User: The target is a bacterial YgiT-type zinc finger protein: MVTTFPKETFIPEKVTYTIEVDGKLIVIENVPARVCLETGEQLFSAETVERIQQLIRNKQKPARVMEVPVFEFA

The starting antibody Fv, numbered sequentially along each chain, is: VH: QVQLVQSGAEVKKPGASVKVSCKASGYTFTKHNIHWVRQAPGQGLEWMGYINPYLGTTNYHQNFKDRVTMTRDTSISTAYMELSRLRSDDTAVYYCARGIAANSITPLMSPWGQGTTVTVSS VL: DIVMSQSPSSLSASVGDRVTITCKSSQSLYDSDFELDALAWYQQKPGKSPKLLIYWASSRLSGVPDRFSGSGSGTDFTLTISSLQPEDFATYYCQQYYDDATFGQGTKLEIK

Modelled complex:
């Protein structure tokens, strides 16, 4: 029996990458990615992942700081 | 099915403001930037900027930065564009458009709303 | 702003014709991270909103007929319709997204 899978279209896009490190939110802008149009899944090259890790590890001075609202559920 | 539905046509006098709404459906509203593009009668398309609906942050084209305000209400999946100090050359069809890829800042836009005609006349 | 210039401004053609529309940018649109040019093509029919056809200069969006093709690089780009169909009569816009977004002035394609 032949099965068909949903078509997935990955396109090159610059994305905003957000990660939490030691309870702190870090935002990296203009990160090259391939983004699935159907699901929003993001794929990063090994080179891009390495660059992200270097930015975090080296604790580079941020280009700017933004305010992020924090809410309590209760 | 992804859909953007805009508010109806407006007639304004010079010096007034207009606020156009754009209601999104068929996707997670906060995952895609909303861009605003206008088209004067018989003219081409002019990109005005975008809003990130998750953060509420904006990026305005320099030509509109002093007069445009883009906002959103995530509880009703609706984006807004307000243009102040209107003049006759602001007469145009105003479109909202979704950034095609989730979490992307690139102004590749699909789909677009149906457009809102704004007429500024004295 | 990056200025986008389209040629011709208008064009008359018959069903079955091969049509070429050009777009020039005031600076290179080449993105070195992707090794692709940040250029898109849109189709707009009268009274309708634009529809995205081509992105990254030559990539066709799913559902767009294969008679539409994009080519070019750097500052010079071309949209080609290989065998014109009745539904292809519209205005076509190029758009750069290298830095913000700028559109060409449009090319109106009319039935002869």
């Amino acid at each position: 029996m032949v099965t068909t899978f949903p078509k997935e279209t990955f396109i090159p896009e610059k994305v905003t990458y957000t990660i939490e490190v030691d309870g702190k939110l870090i935002v990296i802008e203009n990160v090259p990615a391939r983004v699935c149009l159907e699901t929003g899944e993001q794929l990063f090259s090994a080179e891009t992942v390495e660059r992200i890790q270097q930015l975090i590890r080296n604790k580079q001075k941020p280009a700017r700081v933004m305010e992020v609202p924090v809410f309590e559920f209760a | 099915q992804v859909q953007l539905v805009q508010s109806g046509a407006e007639v304004k006098k010079p010096g007034a403001s207009v606020k156009v709404s754009c209601k999104a459906s068929g996707y997670t509203f906060t995952k895609h930037n909303i861009h605003w593009v206008r088209q004067a009668p018989g003219q081409g398309l002019e990109w005005m900027g975008y809003i990130n609906p998750y953060l509420g942050t904006t990026n305005y084209h320099q030509n509109f930065k002093d007069r445009v305000t883009m906002t959103r209400d995530t509880s009703i999946s609706t984006a807004y564009m307000e243009l102040s100090r209107l003049r006759s050359d602001d007469t145009a069809v105003y479109y909202c458009a979704r950034g095609i890829a989730a979490n992307s800042i690139t102004p590749l836009m699909s789909p677009w709303g149906q457009g809102t005609t704004v007429t500024v006349s004295s | 702003d990056i200025v986008m210039s389209q040629s011709p401004s208008s064009l008359s053609a018959s069903v079955g014709d091969r049509v070429t529309i050009t777009c020039k940018s005031s600076q290179s649109l080449y993105d070195s991270d992707f090794e692709l040019d940040a250029l898109a093509w849109y189709q707009q029919k009268p009274g309708k909103s634009p529809k995205l056809l081509i992105y990254w200069a030559s990539s066709r969006l799913s559902g767009v007929p294969d008679r539409f093709s994009g080519s070019g690089s750097g500052t010079d780009f071309t949209l080609t319709i290989s065998s014109l169909q009745p539904e292809d009569f519209a205005t076509y816009y190029c758009q750069q997204y290298y830095d913000d977004a700028t559109f060409g002035q449009g090319t109106k394609l009319e039935i002869k």

All structures and binding outcomes here are predictions, with no experiment behind them.

Are VH Ala101Phe and VH Ser104Glu together predicted to impair binding?

Advisor: Yes, predicted binding is severely impaired. In the parent, VH Ala101 rests against target Glu13 and Val35, while VH Ser104 hydrogen-bonds to target Glu13 and the Lys14 backbone. The mutant has no reliable binding pose. Crowding by the ring or repulsion between the glutamates could be responsible, but the paired edits cannot be judged separately.

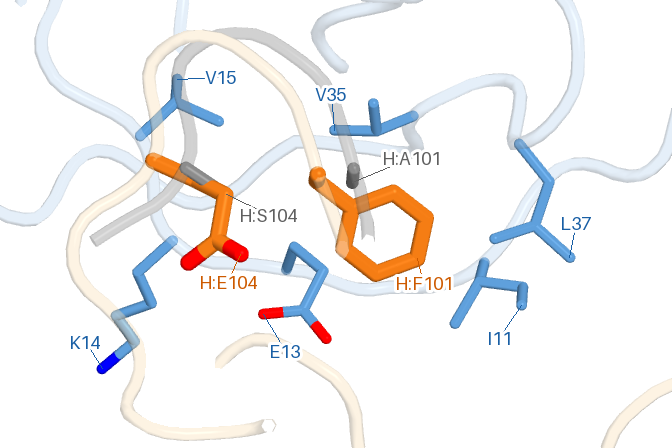
VH Ala101Phe and Ser104Glu near target Glu13, Lys14 and Val35, with old side chains gray, new ones orange and target residues blue. In every panel, a dashed line is a polar contact in that particular model; only those that persist from model to model count as bonds in the text.

User: What's the predicted effect of VH Ile100Val with VL Asp31Gln?

Advisor: Negative. The parent's VH Ile100 touches target Leu37, and VL Asp31 forms a salt bridge with target Lys14. Valine shortens the hydrophobic side chain and glutamine removes the charge. Either may matter, and the mutant cannot be placed on the target with confidence.

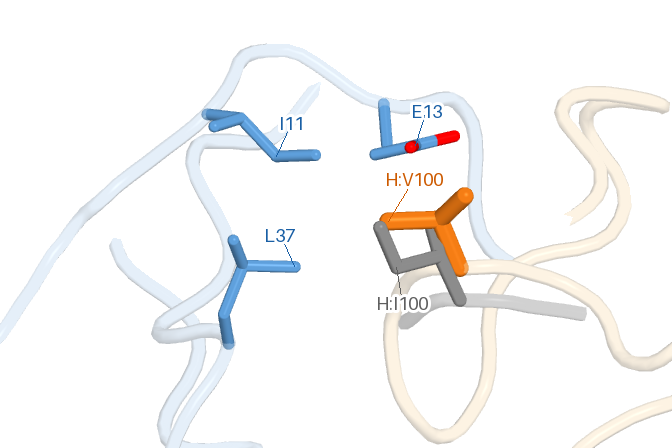
VH Ile100Val beside target Ile11, Glu13 and Leu37.

User: What is the expected affinity change for the VH Leu55Tyr mutant?

Advisor: None to speak of. This CDR-H2 leucine only grazes target Met66, and tyrosine brushes target Thr18 just as lightly. Trading one marginal contact for another seems to matter little, and the parent keeps leucine.

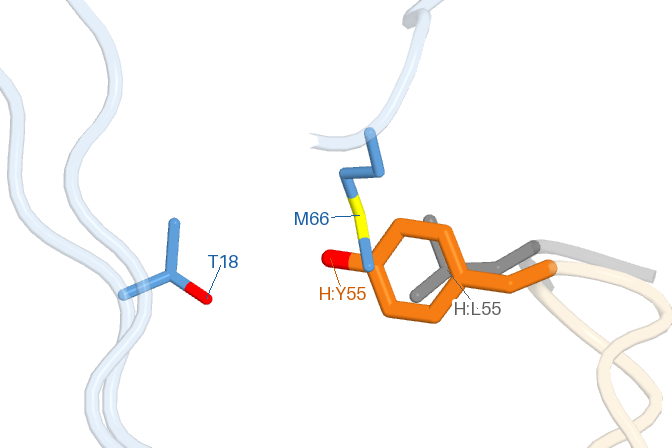
VH Leu55Tyr with target Thr18 and Met66.

User: Do VL Phe34Glu and VL Trp56Glu impair modelled binding?

Advisor: Yes, modelled binding is far worse. VL Phe34 lies against target Pro12, Glu13, Lys14 and Pro32, while VL Trp56 covers target Pro12 and hydrogen-bonds to its backbone. With both replaced, no dependable pose emerges. Glutamates are probably poor substitutes for rings against these prolines, particularly near the target's acidic Glu13.

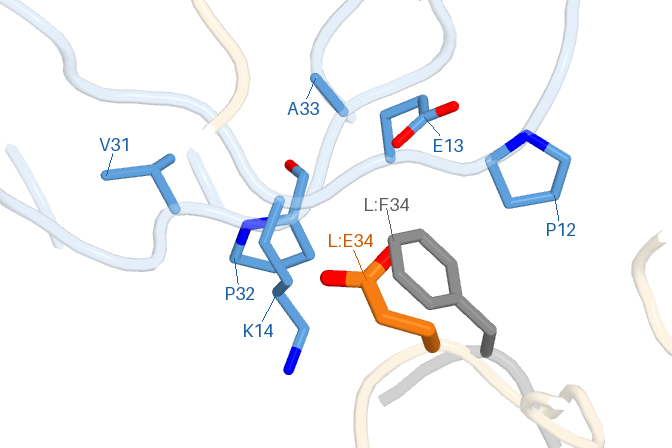
VL Phe34Glu, overlaid on the parent's pose, near target Pro12, Glu13, Lys14 and Pro32.

User: What's the computed effect of VH Thr106Leu on binding?

Advisor: Positive. Threonine at this CDR-H3 position touches target Glu13 and hydrogen-bonds to it. Leucine gives up that bond but lies against both Glu13 and Lys14 of the target, and VH Asn103 gains contact with target Val15. Covering the aliphatic parts of those charged side chains may be worth more than the lost bond. This mutant becomes the parent.

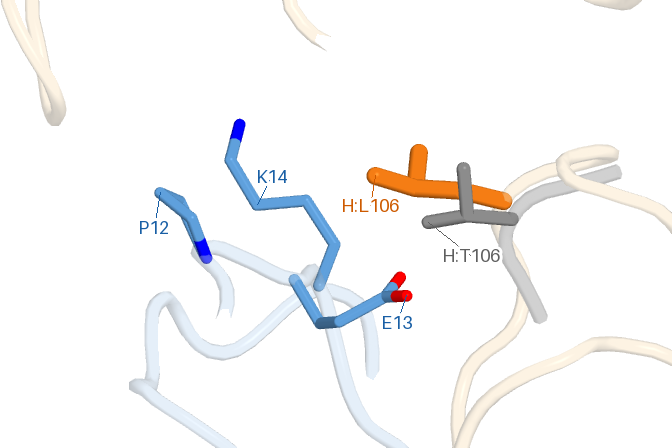
VH Thr106Leu beside target Pro12, Glu13 and Lys14.

User: What affinity change is expected for VL Trp56Val?

Advisor: A large predicted decrease. The CDR-L2 tryptophan offers target Pro12 both a broad face and a hydrogen bond to its backbone. Valine's small side chain has neither ring nor donor, which may be why the mutant lacks a credible pose.

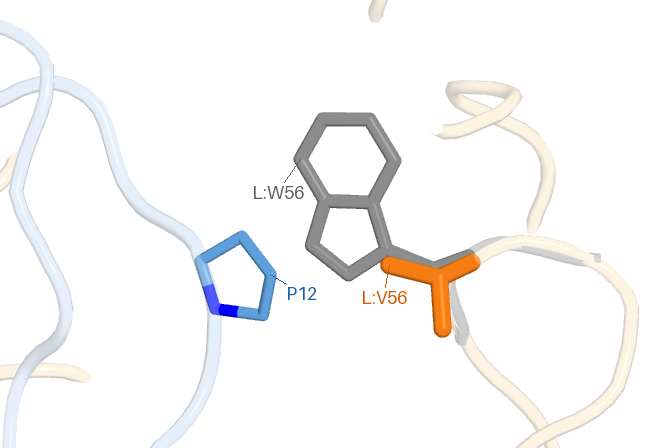
VL Trp56Val, overlaid on the parent's pose, with target Pro12.

User: Is VH Ile105Trp predicted to impair binding?

Advisor: Yes, predicted binding falls sharply. VH Ile105 pairs backbone to backbone with Lys14 in a target strand, and also touches that residue and target Asn30. The mutant's placement is uncertain. A bulky indole plausibly does not fit where the two backbones run so close.

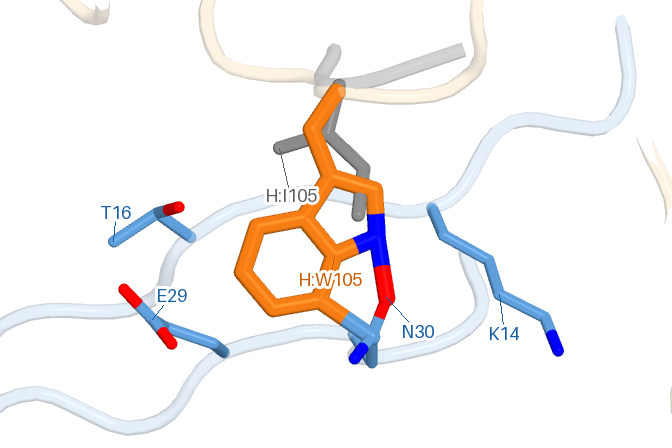
VH Ile105Trp near target Lys14, Thr16 and Asn30.

User: How does VL Phe34Met affect modelled binding?

Advisor: Negatively. Methionine keeps this CDR-L1 position's contacts with target Pro12, Glu13, Lys14 and Pro32, but no longer reaches Ala33. Neighbouring VL Asp33 also loses its packing against target Lys14 and Pro32. A flexible chain may support this loop less well than a rigid ring.

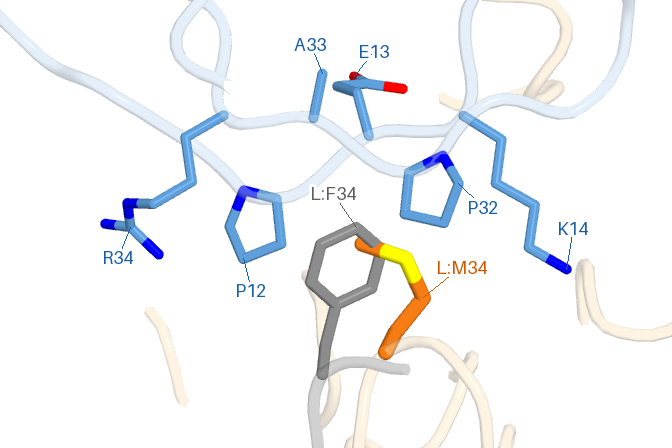
VL Phe34Met among target Pro12, Lys14, Pro32 and Ala33.

User: What is the expected affinity change for VH Ile105Asp?

Advisor: A predicted increase. Aspartate preserves isoleucine's backbone pairing with target Lys14, while its packing shifts from target Lys14 and Asn30 to Val15, Thr16 and Asn30. It adds hydrogen bonds to the target's Thr16 side chain and to the backbone at Thr16 and Asn30. The site appears to offer polar groups that a short carboxylate can satisfy and a hydrocarbon cannot. This edit joins VH Thr106Leu in the parent.

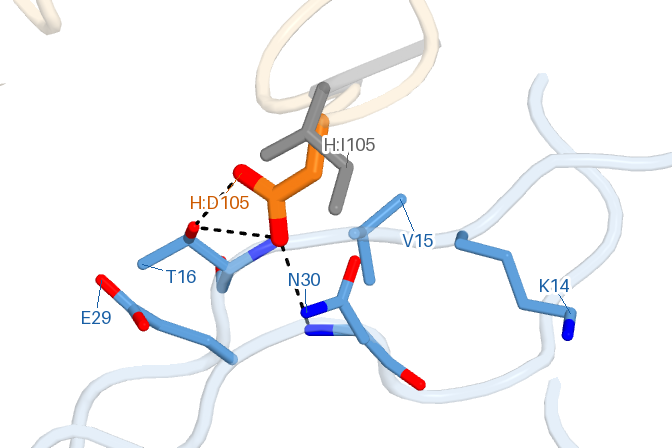
VH Ile105Asp with target Lys14, Val15, Thr16 and Asn30.

User: Does VH Leu106Asp with VL Leu36Tyr impair computed binding?

Advisor: Yes, computed binding is greatly impaired. VH Leu106 lies along target Glu13 and Lys14, and VL Leu36 meets target Pro12. The mutant yields no trustworthy pose. Aspartate might repel target Glu13, or tyrosine might crowd the proline; each edit's share is unknown.

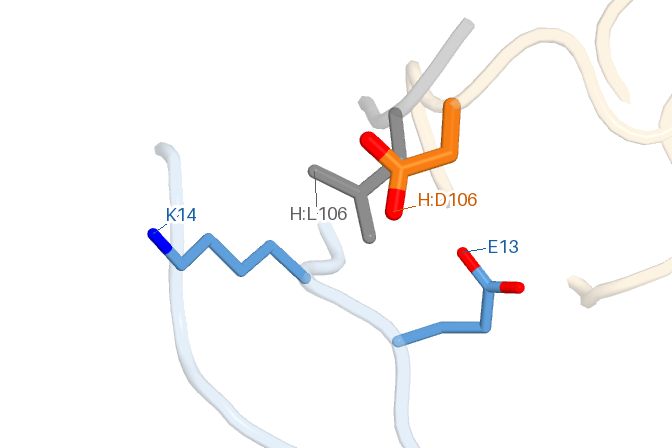
VH Leu106Asp beside target Glu13 and Lys14.

User: Briefly, what's the predicted effect of VL Trp56Phe?

Advisor: Strongly negative. Phenylalanine is aromatic, but it is smaller than tryptophan and cannot donate the hydrogen bond to the backbone of target Pro12. As with valine, no convincing pose is found. This suggests that the site needs the indole's size, its NH, or both.

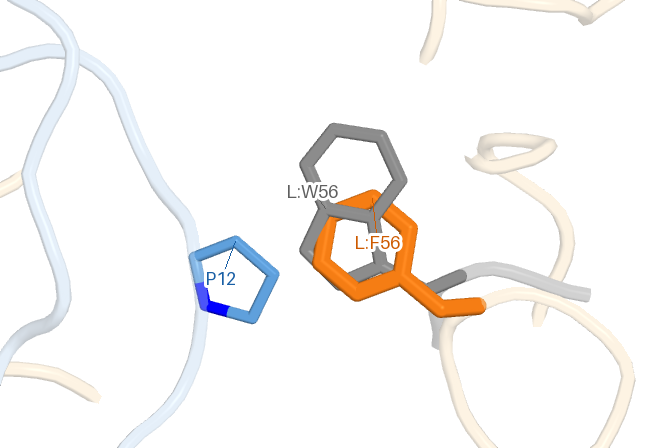
VL Trp56Phe next to target Pro12.

User: How is affinity expected to change with VH Ser104Asp and VL Phe34Met?

Advisor: It is expected to decrease. VH Ser104's hydrogen bond to target Glu13 gives way to a close approach of like charges. VL Met34 again misses target Ala33, and packing is lost between VL Asp33 and target Lys14 and between VH Leu55 and target Val27. The repulsion looks unfavorable, but methionine alone also hurts an earlier parent, so the aspartate's own cost is unclear.

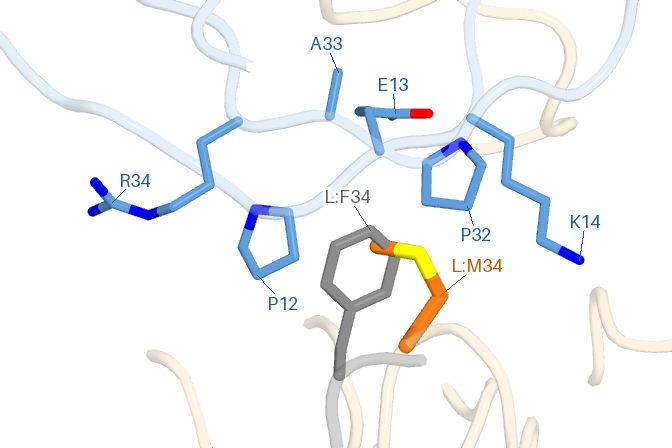
VL Phe34Met near target Pro12, Glu13, Pro32 and Ala33.

User: Are VH Ile100Leu and VH Asp105Thr together predicted to impair binding?

Advisor: Yes, predicted binding is impaired. VH Leu100 keeps contact with target Leu37 and adds Ile11. VH Thr105 retains the backbone pairing and hydrogen-bonds to target Asn30 and the Lys14 backbone, but lacks aspartate's bonds to target Thr16 and the Asn30 backbone. Nearby, VH Ser104 gains a bond to the target's Lys14 backbone, while VH Asn103 loses its bond to target Gln42. The polar losses may outweigh the gains, though neither edit is tested alone.

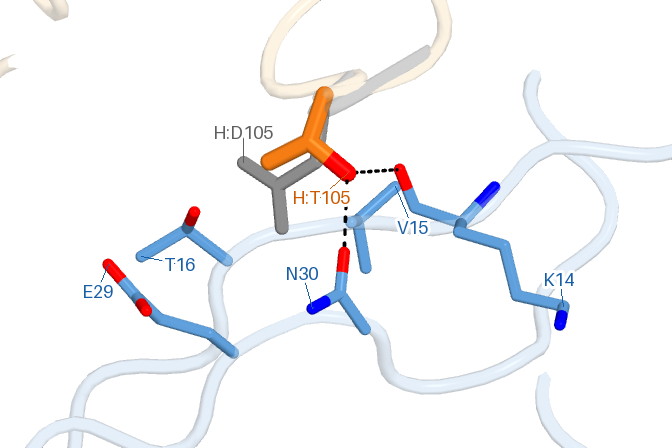
VH Asp105Thr with target Lys14, Thr16 and Asn30.

User: What's the modelled effect of VH Asp105Val?

Advisor: Negative. Valine still pairs with the backbone of target Lys14 and leans on that residue, but the hydrogen bonds to target Thr16 and Asn30 disappear. A bond gained between VH Ser104 and the target's Lys14 backbone apparently does not compensate. Valine behaves much like isoleucine, supporting the idea that aspartate's advantage lies in its polar contacts.

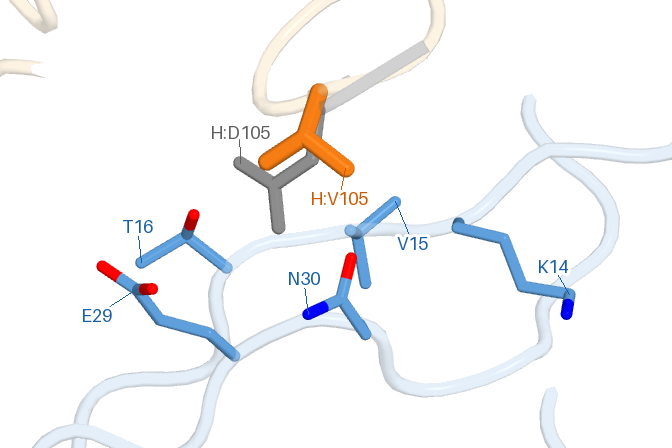
VH Asp105Val beside target Lys14, Val15, Thr16 and Asn30.

User: What is the expected affinity change for VH Gly99Pro with VL Phe34Trp?

Advisor: A predicted increase. Like phenylalanine, VL Trp34 contacts target Pro12, Pro32 and Ala33. It exchanges packing against target Glu13 and Lys14 for contact with Arg34 and a hydrogen bond to the Glu13 backbone. Neither glycine nor proline at VH 99 consistently touches the target, though proline may stiffen CDR-H3, and VH Ile100 now reaches target Ile11. Either edit could supply the gain, and both pass into the parent.

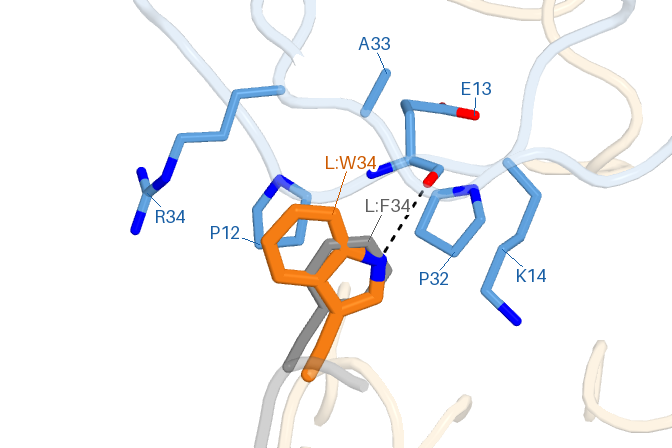
VL Phe34Trp among target Pro12, Glu13, Pro32, Ala33 and Arg34.

User: Which design ranks highest overall?

Advisor: The one carrying VH Gly99Pro, Ile105Asp and Thr106Leu with VL Phe34Trp. Its predicted binding is far better than the starting design's, and its interface is modelled with confidence.

Its sequence is: VH: QVQLVQSGAEVKKPGASVKVSCKASGYTFTKHNIHWVRQAPGQGLEWMGYINPYLGTTNYHQNFKDRVTMTRDTSISTAYMELSRLRSDDTAVYYCARPIAANSDLPLMSPWGQGTTVTVSS VL: DIVMSQSPSSLSASVGDRVTITCKSSQSLYDSDWELDALAWYQQKPGKSPKLLIYWASSRLSGVPDRFSGSGSGTDFTLTISSLQPEDFATYYCQQYYDDATFGQGTKLEIK

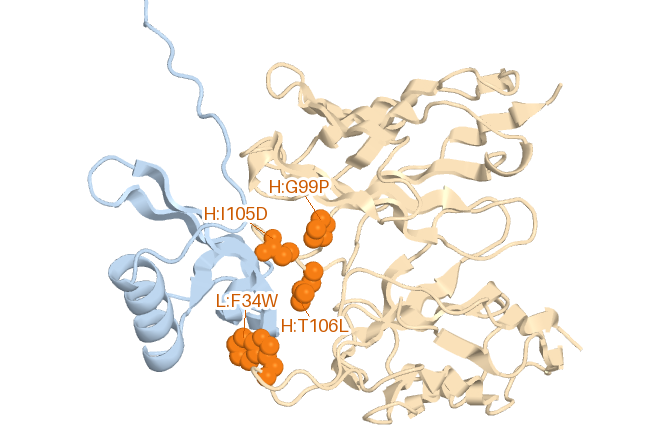
The whole final complex, with the target pale blue, the binder pale orange and side chains that differ from the start as orange spheres.

User: What does this target want from a binder?

Advisor: The predictions favor a CDR-H3 that runs along the target's strand, with the backbones of VH 103 and VH 105 bonded to target Thr16 and Lys14. Aspartate does best at VH 105, reaching polar groups on target Thr16 and Asn30, and leucine suits VH 106, over target Glu13 and Lys14. The favored design also keeps a small VH Ala101, a hydroxyl at VH Ser104 for target Glu13, and hydrophobic VH Ile100 against target Ile11 and Leu37, although these positions are only tested in paired edits.

In VL, the predictions favor Trp56 against target Pro12 and an aromatic ring at position 34 between target Pro12 and Pro32, with tryptophan ranking highest when accompanied by VH Pro99. VL Asp31 and Asp33 supply salt bridges to target Lys14.

They disfavor replacing VL Trp56, even with phenylalanine, putting methionine at VL 34, or placing hydrophobic side chains, especially bulky ones, at VH 105. More tentatively, since the evidence comes from paired edits, they argue against new acidic side chains near target Glu13, at VH 104, VH 106 or VL 34.